The binder covered a patch of a pentapeptide repeat protein from Helianthus annuus that combined a short strand, whose backbone was open to pairing, with loops bearing hydrophobic side chains and scattered charges.

Target sequence: MLAAMFSGRHTLCKDSEKCLKGVDFSFASLRKVIFSGANLHHAQFQGADAENTNFQNATLTGCEFTKANLRGALLAGANLRNANLHCSQLCNVDLRSARLEGAKMRKANLKGANLQRACLVGVDLTDTVSNFDS

Starting binder, a 64-residue minibinder: MIDAKVYELPDQGKLRYLIKITYRLKGEKRRKVFPVTVKSEEELEEKVDEAIEEVEEEIEELEQ

Here is the predicted structure of the unmutated complex.
Amino acid sequence: MLAAMFSGRHTLCKDSEKCLKGVDFSFASLRKVIFSGANLHHAQFQGADAENTNFQNATLTGCEFTKANLRGALLAGANLRNANLHCSQLCNVDLRSARLEGAKMRKANLKGANLQRACLVGVDLTDTVSNFDS
Amino acid sequence: MIDAKVYELPDQGKLRYLIKITYRLKGEKRRKVFPVTVKSEEELEEKVDEAIEEVEEEIEELEQ
């Protein structure tokens, strides 16, 4: 292993385009994190606390958000194709212009969510809670 | 057993990193995340050490 590169008790990845793919953030607190523009393809967020987290324009394709707290999260322009948002808290989330094709949102709480210009083709909204005034 | 991984975040001219510490507390896997903005790799090393110490203190306080 590259012991000389890890003399500081940690592993460092410096390629932001590849480093965050598939990373496991399950049950982590992600408040204050700015992921805008990040490539988080297949990252795991099961049960994570991502309240007010900034995901603007991030690539979140295939991500696992089951039971995540995304209240007030900034997801404008994010690519959420095929993401699993089952049972997630999406109250007051900003999803403007988000791409949600194929996403699973069963039992998600969308009260107050902003979905203007979002692409919802093939989205499963079974048993969602919503408060949309069109 | 503390596993610390550090990831560079996309940024415009700032050195931003995410410090993810995976550890066990009472047999359960836990994850703490520390976003940091630093001026140098030396400062990053200091922030990583601080994050590891915070987790070590938590383990000591909550395990017998």
């Amino acid at each position: 292993m590259l012991a000389a590169m890890f003399s500081g008790r940690h592993t460092l990845c410096k390629d932001s385009e590849k480093c965050l793919k598939g990373v496991d953030f399950s049950f982590a607190s992600l408040r204050k994190v700015i992921f805008s523009g990040a490539n988080l393809h297949h990252a795991q967020f099961q049960g994570a606390d991502a309240e007010n987290t900034n995901f603007q324009n991030a690539t979140l394709t295939g991500c696992e958000f089951t039971k995540a707290n995304l209240r007030g999260a900034l997801l404008a322009g994010a690519n959420l194709r095929n993401a699993n948002l089952h049972c997630s808290q999406l109250c007051n989330v900003d999803l403007r212009s988000a791409r949600l094709e194929g996403a699973k949102m069963r039992k998600a709480n969308l009260k107050g969510a902003n979905l203007q210009r979002a692409c919802l083709v093939g989205v499963d909204l079974t048993d969602t809670v919503s408060n949309f005034d069109s | 057993m503390i596993d610390a991984k550090v990831y560079e975040l996309p940024d415009q001219g700032k050195l931003r990193y995410l410090i993810k510490i995976t550890y066990r507390l009472k047999g359960e896997k836990r994850r703490k995340v520390f976003p940091v903005t630093v001026k140098s790799e030396e400062e990053l090393e200091e922030k990583v050490d601080e994050a590891i110490e915070e987790v070590e203190e938590e383990i000591e306080e909550l395990e017998q």

All structures and effects on binding described here were predicted by computer, and none was measured in the laboratory. Each mutant was compared with the template, the best design up to that point.

The first mutant, E8Y, altered a glutamate in the binder's first strand that paired with the backbone of target C13 and lay against K14. Predicted binding was reduced. Tyrosine kept both contacts, so the cost may have come from losing a negative charge beside the lysine or from added bulk.

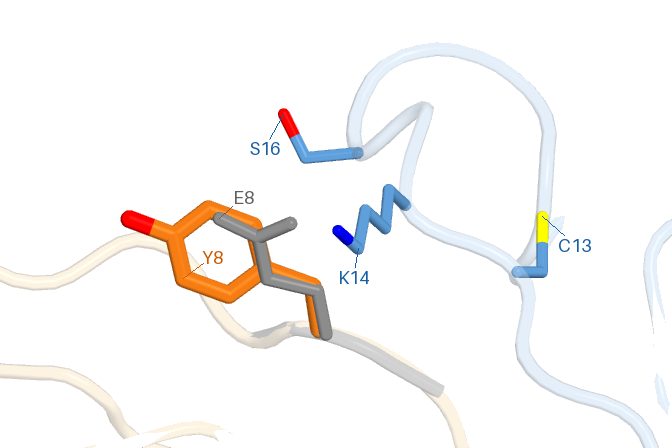
E8Y beside target C13, K14 and S16, with the old side chain gray, the new one orange and target residues blue. Throughout, dashed lines are the polar contacts of just the one model drawn; the text counts only contacts that most of the models share.

E8D shortened the same residue, while E56D shortened a helix glutamate that formed a salt bridge with target R9. The modelled interaction got weaker. The binder shifted, D8 paired with target E17, D56 hydrogen-bonded to target H10, and backbone bonds to target T11 and C13 disappeared. Keeping the charges was apparently insufficient to hold the strand in register.

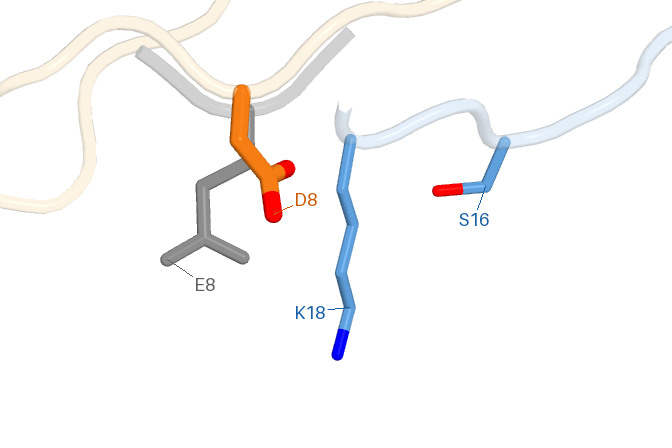
E8D near target S16 and K18, with the old binder laid onto the new pose.

K20H replaced a second-strand lysine that rested on target V23 and F25 and bonded to the D24 backbone; V48F enlarged a helix residue touching target H10. Predicted binding was essentially unchanged. Histidine kept all but V23 and phenylalanine also reached target F6, a gain perhaps offset by lost contacts elsewhere with target H10 and K14.

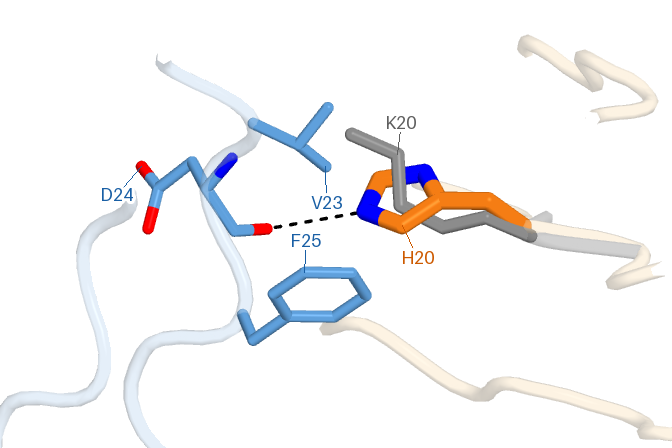
K20H with target V23, D24 and F25.

L9Q and P10E changed binder loop residues that sat against target F35 and A38, respectively. The pair made little predicted difference. The new side chains only grazed target I34 and K18, but the binder moved and its R31 gained hydrogen bonds around target D24, S26 and S29, which may have compensated.

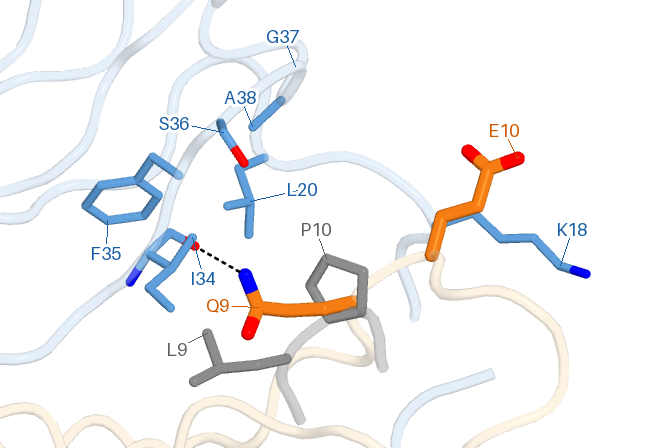
L9Q and P10E with target K18, L20 and I34 to A38.

E8W put tryptophan at the position adjoining target C13 and K14. This mutant was expected to be a weaker binder. W8 made no lasting contact, and the displaced binder lost the contact between its P10 and target A38, suggesting that the large ring fitted poorly here.

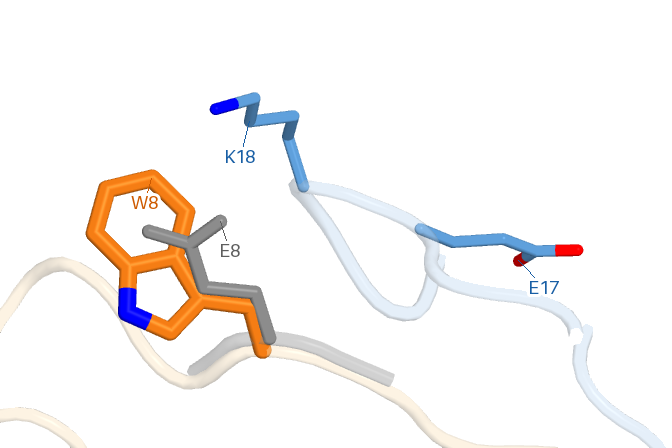
E8W near target E17 and K18, with the old binder laid onto the new pose.

R31I replaced a third-strand arginine that lay across target D24, F25 and A28, forming a salt bridge with D24 and a hydrogen bond to the S26 backbone. Its partner, E41Q, neutralized a helix glutamate paired with target K14. The modelled interaction got stronger, and this mutant became the template. Q41 had no stable contact, whereas I31 covered the same three residues and binder K29 took over the bridge to D24. Isoleucine, which favors strands, plausibly supplied the packing while a neighbor supplied the charge.

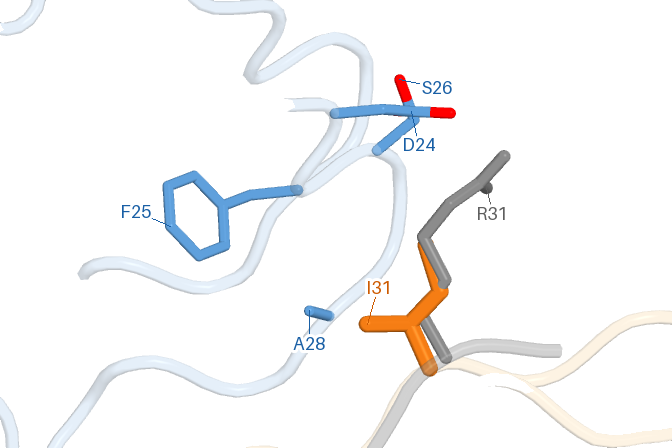
R31I with target D24, F25, S26 and A28.

A4M changed a first-strand alanine that touched target H10 and paired with T11, and L44E put a charge in place of a helix leucine resting on target L12. The predicted effect was negative. M4 met target F6 in a shifted pose, E44 found no partner, and the bridge to target R9 broke. A carboxylate was probably a poor cover for L12, although either swap could have contributed.

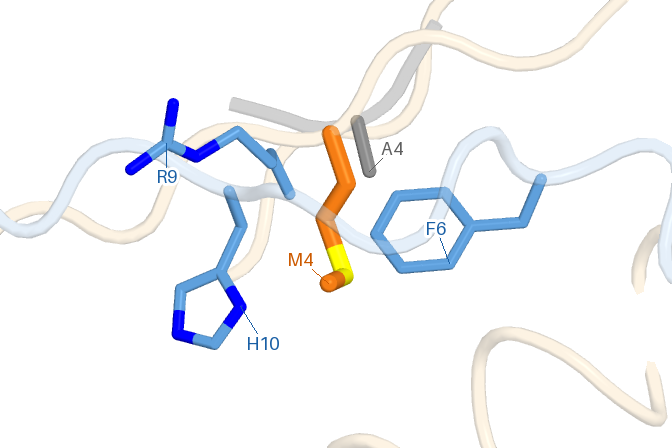
A4M with target F6, R9 and H10.

E8M and L9D together replaced the binder residues contacting target C13, K14 and F35. Predicted binding fell sharply. No reliable placement of the binder emerged, so contacts could not explain the result, though moving the acid from beside a lysine to beside a phenylalanine seemed chemically unfavorable.

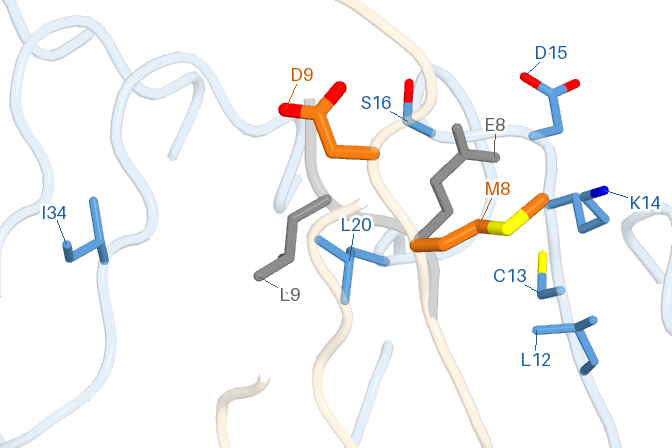
E8M and L9D laid onto the earlier design's pose, near target L12 to S16, L20 and I34.

P10E removed the proline touching target A38, and I31Q made the residue over target D24, F25 and A28 polar. The result was expected to be a much weaker binder. Q31 formed several hydrogen bonds to the target backbone, but E10 had no steady partner, and binder L9 and L18 lost target F35 and F25. The new bonds apparently could not replace that hydrophobic packing.

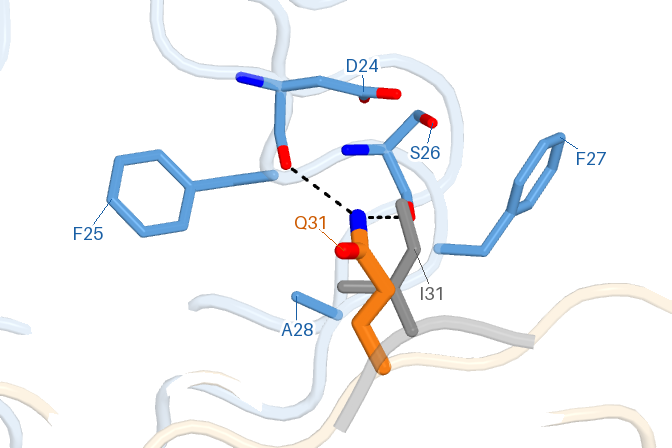
I31Q with target residues D24 to A28.

I31R alone returned arginine to the site over target D24, F25 and A28. The modelled interaction weakened. Arginine recovered its salt bridge and its bond to target S26, but binder K29 lost its own bridge to D24. This isolated the preference for isoleucine, perhaps because arginine merely competed for a charge already satisfied.

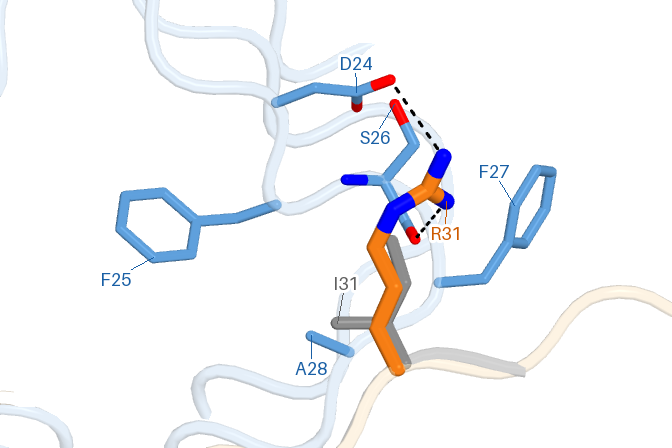
I31R with target residues D24 to A28.

D11G removed the side chain of a binder loop aspartate that had no persistent target contact. Predicted binding improved, and the swap was carried forward. Glycine made no steady contact either, leaving the gain unexplained by the interface; it may have eased the turn of the loop.

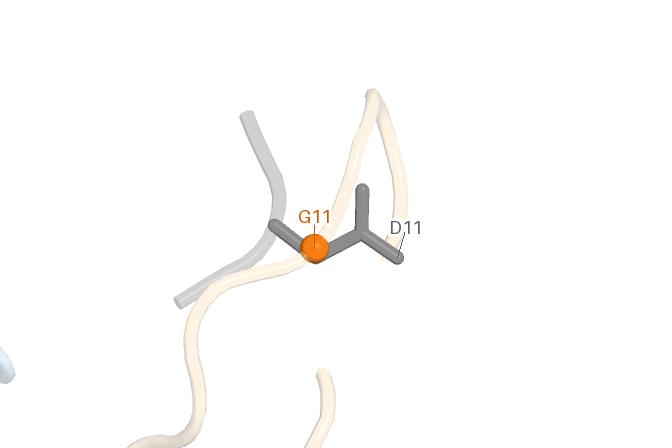
D11G, with no target residue close enough to be drawn.

P10I exchanged the neighboring proline, which lay against target A38, for a branched side chain. The predicted effect was negative. I10 only brushed target S36, while binder L9 lost target F35 and binder R16 lost its bond to the I34 backbone. Proline may have helped shape the loop for these contacts.

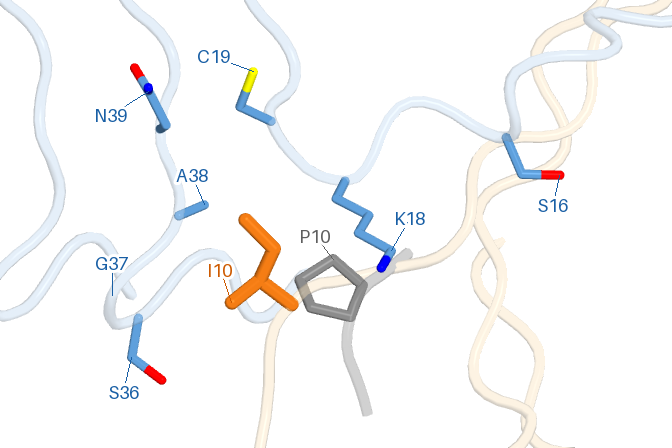
P10I with target S16, K18, C19 and S36 to N39.

E8T and V48I placed branched residues at the sites touching target C13 and K14 and target H10, respectively. Predicted binding stayed about level, and the template was retained. T8 preserved the strand pairing, added a hydrogen bond to the C13 backbone and reached target S16, while I48 still met H10. A charge at position 8 thus appeared dispensable in this setting.

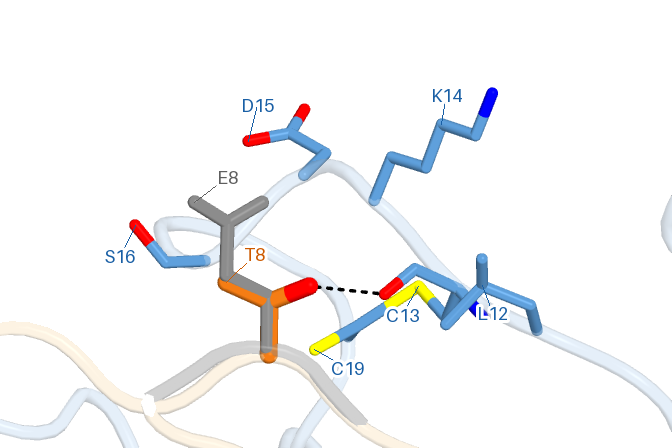
E8T with target L12 to S16 and C19.

E8F and I31Y introduced rings at the position beside target C13 and K14 and the one over target D24, F25 and A28. The modelled interaction became far weaker. The complex could not be modelled with confidence, and although the result agreed with the earlier aromatic swaps at position 8, the role of Y31 remained unknown.

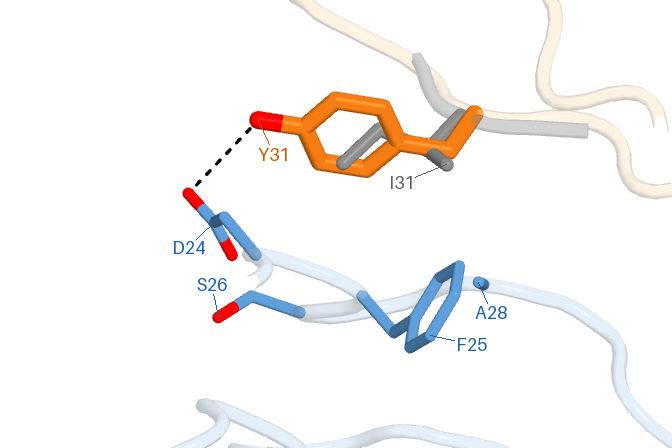
I31Y with target D24, F25, S26 and A28.

K20M replaced the lysine on target V23, D24 and F25, and V33P replaced a third-strand valine on target F25 and L30. Predicted binding was greatly reduced. No dependable binding arrangement was found. Proline lacks a backbone amide hydrogen and might have disrupted the binder's sheet, but the methionine could also have been responsible.

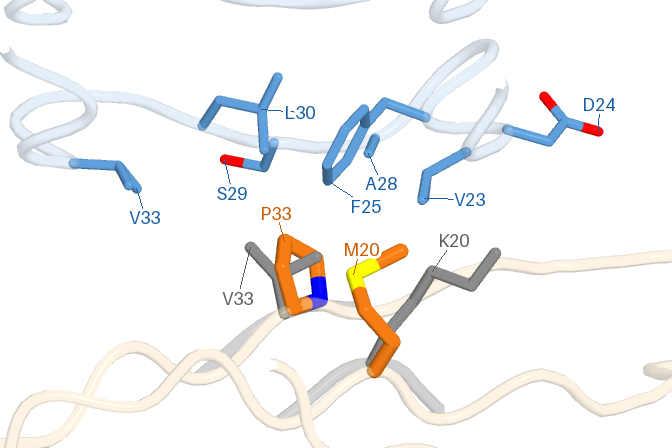
K20M and V33P with target V23 to F25, A28 to L30 and V33.

A4E altered the alanine contacting target H10 and T11, and K5I replaced a binder lysine that only skimmed T11. This mutant was expected to bind more weakly. I5 settled against T11, and E4 engaged target R9 and H10 but no longer paired with T11. Binder I52 and E56 both lost R9, possibly because the new glutamate drew it away from the helix.

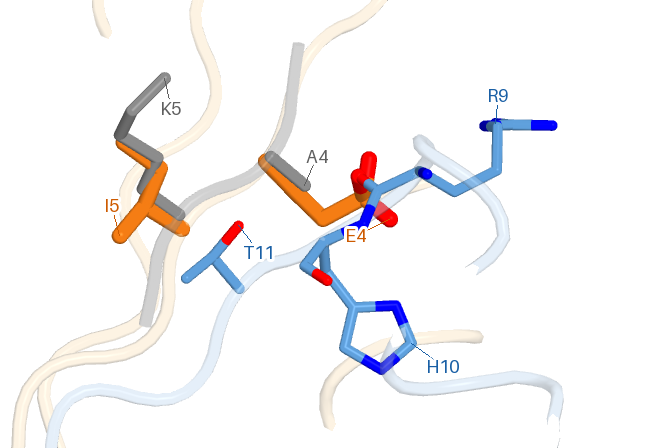
A4E and K5I with target R9, H10 and T11.

Y7L changed a first-strand tyrosine lying on target C19, L20 and V23, while Q41E restored the acid at a position that had only slight contact with target L12. The predicted effect was positive, and both swaps entered the template. L7 kept the same partners, E41 regained its bridge to target K14, and binder E8, L9 and K20 added contacts with target S16, L20 and D24, respectively. The smaller leucine may have allowed a closer fit, but its contribution was not separated from that of the salt bridge.

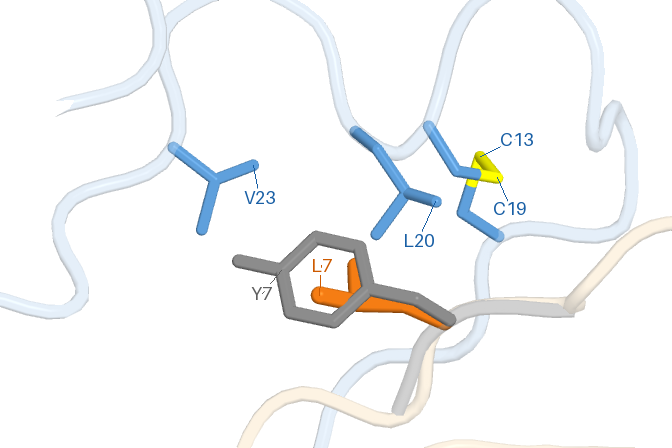
Y7L with target C13, C19, L20 and V23.

L9I reshaped the leucine touching target L20 and F35, and K20M replaced the lysine spanning target V23, D24 and F25. A much weaker binder was predicted. I9 kept only L20, M20 kept only V23, and binder R16 lost its bond to target I34. Both swaps gave up a target phenylalanine, and methionine could not donate lysine's side-chain hydrogen bond, so hydrophobicity alone seemed insufficient.

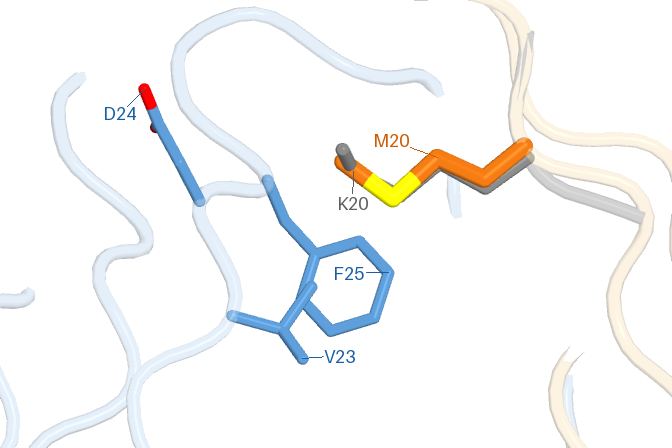
K20M with target V23, D24 and F25.

The best design overall carried Y7L, D11G and R31I, with position 41 back at glutamate. Its interface was modelled with confidence, and it was expected to be a far stronger binder than the starting design.

Final binder: MIDAKVLELPGQGKLRYLIKITYRLKGEKRIKVFPVTVKSEEELEEKVDEAIEEVEEEIEELEQ

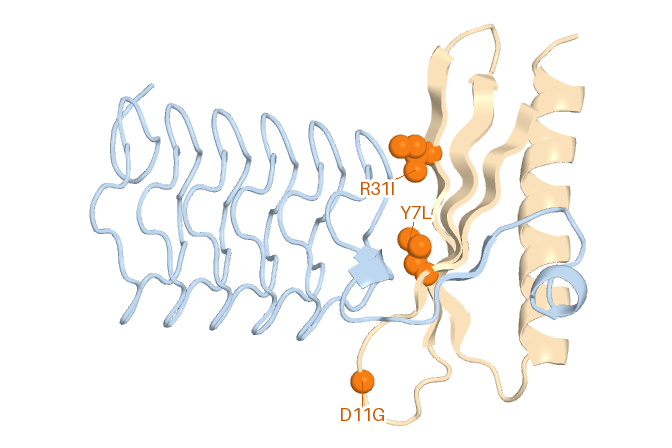
The final complex, with the target pale blue, the binder pale orange and side chains differing from the start as orange spheres.

Taken together, the predictions favored a binder that paired A4, V6 and E8 with the target backbone at T11 and C13, using glutamate or possibly threonine at position 8. They favored aliphatic side chains on the hydrophobic surface, with binder L7 on target C19, L20 and V23, L9 on L20 and F35, and L18, I31 and V33 around F25. Binder K20 bonded to the target D24 backbone, while binder K29, E41 and E56 complemented target D24, K14 and R9. The loop fared best with proline at position 10 and glycine at 11. The changes to avoid were aromatic rings at position 8, arginine at 31 and isoleucine at 10. With less certainty, since they were tested only in pairs, the predictions also disfavored methionine at 20, glutamine at 31, proline at 33, larger residues at 4 and acids at 9 or 44.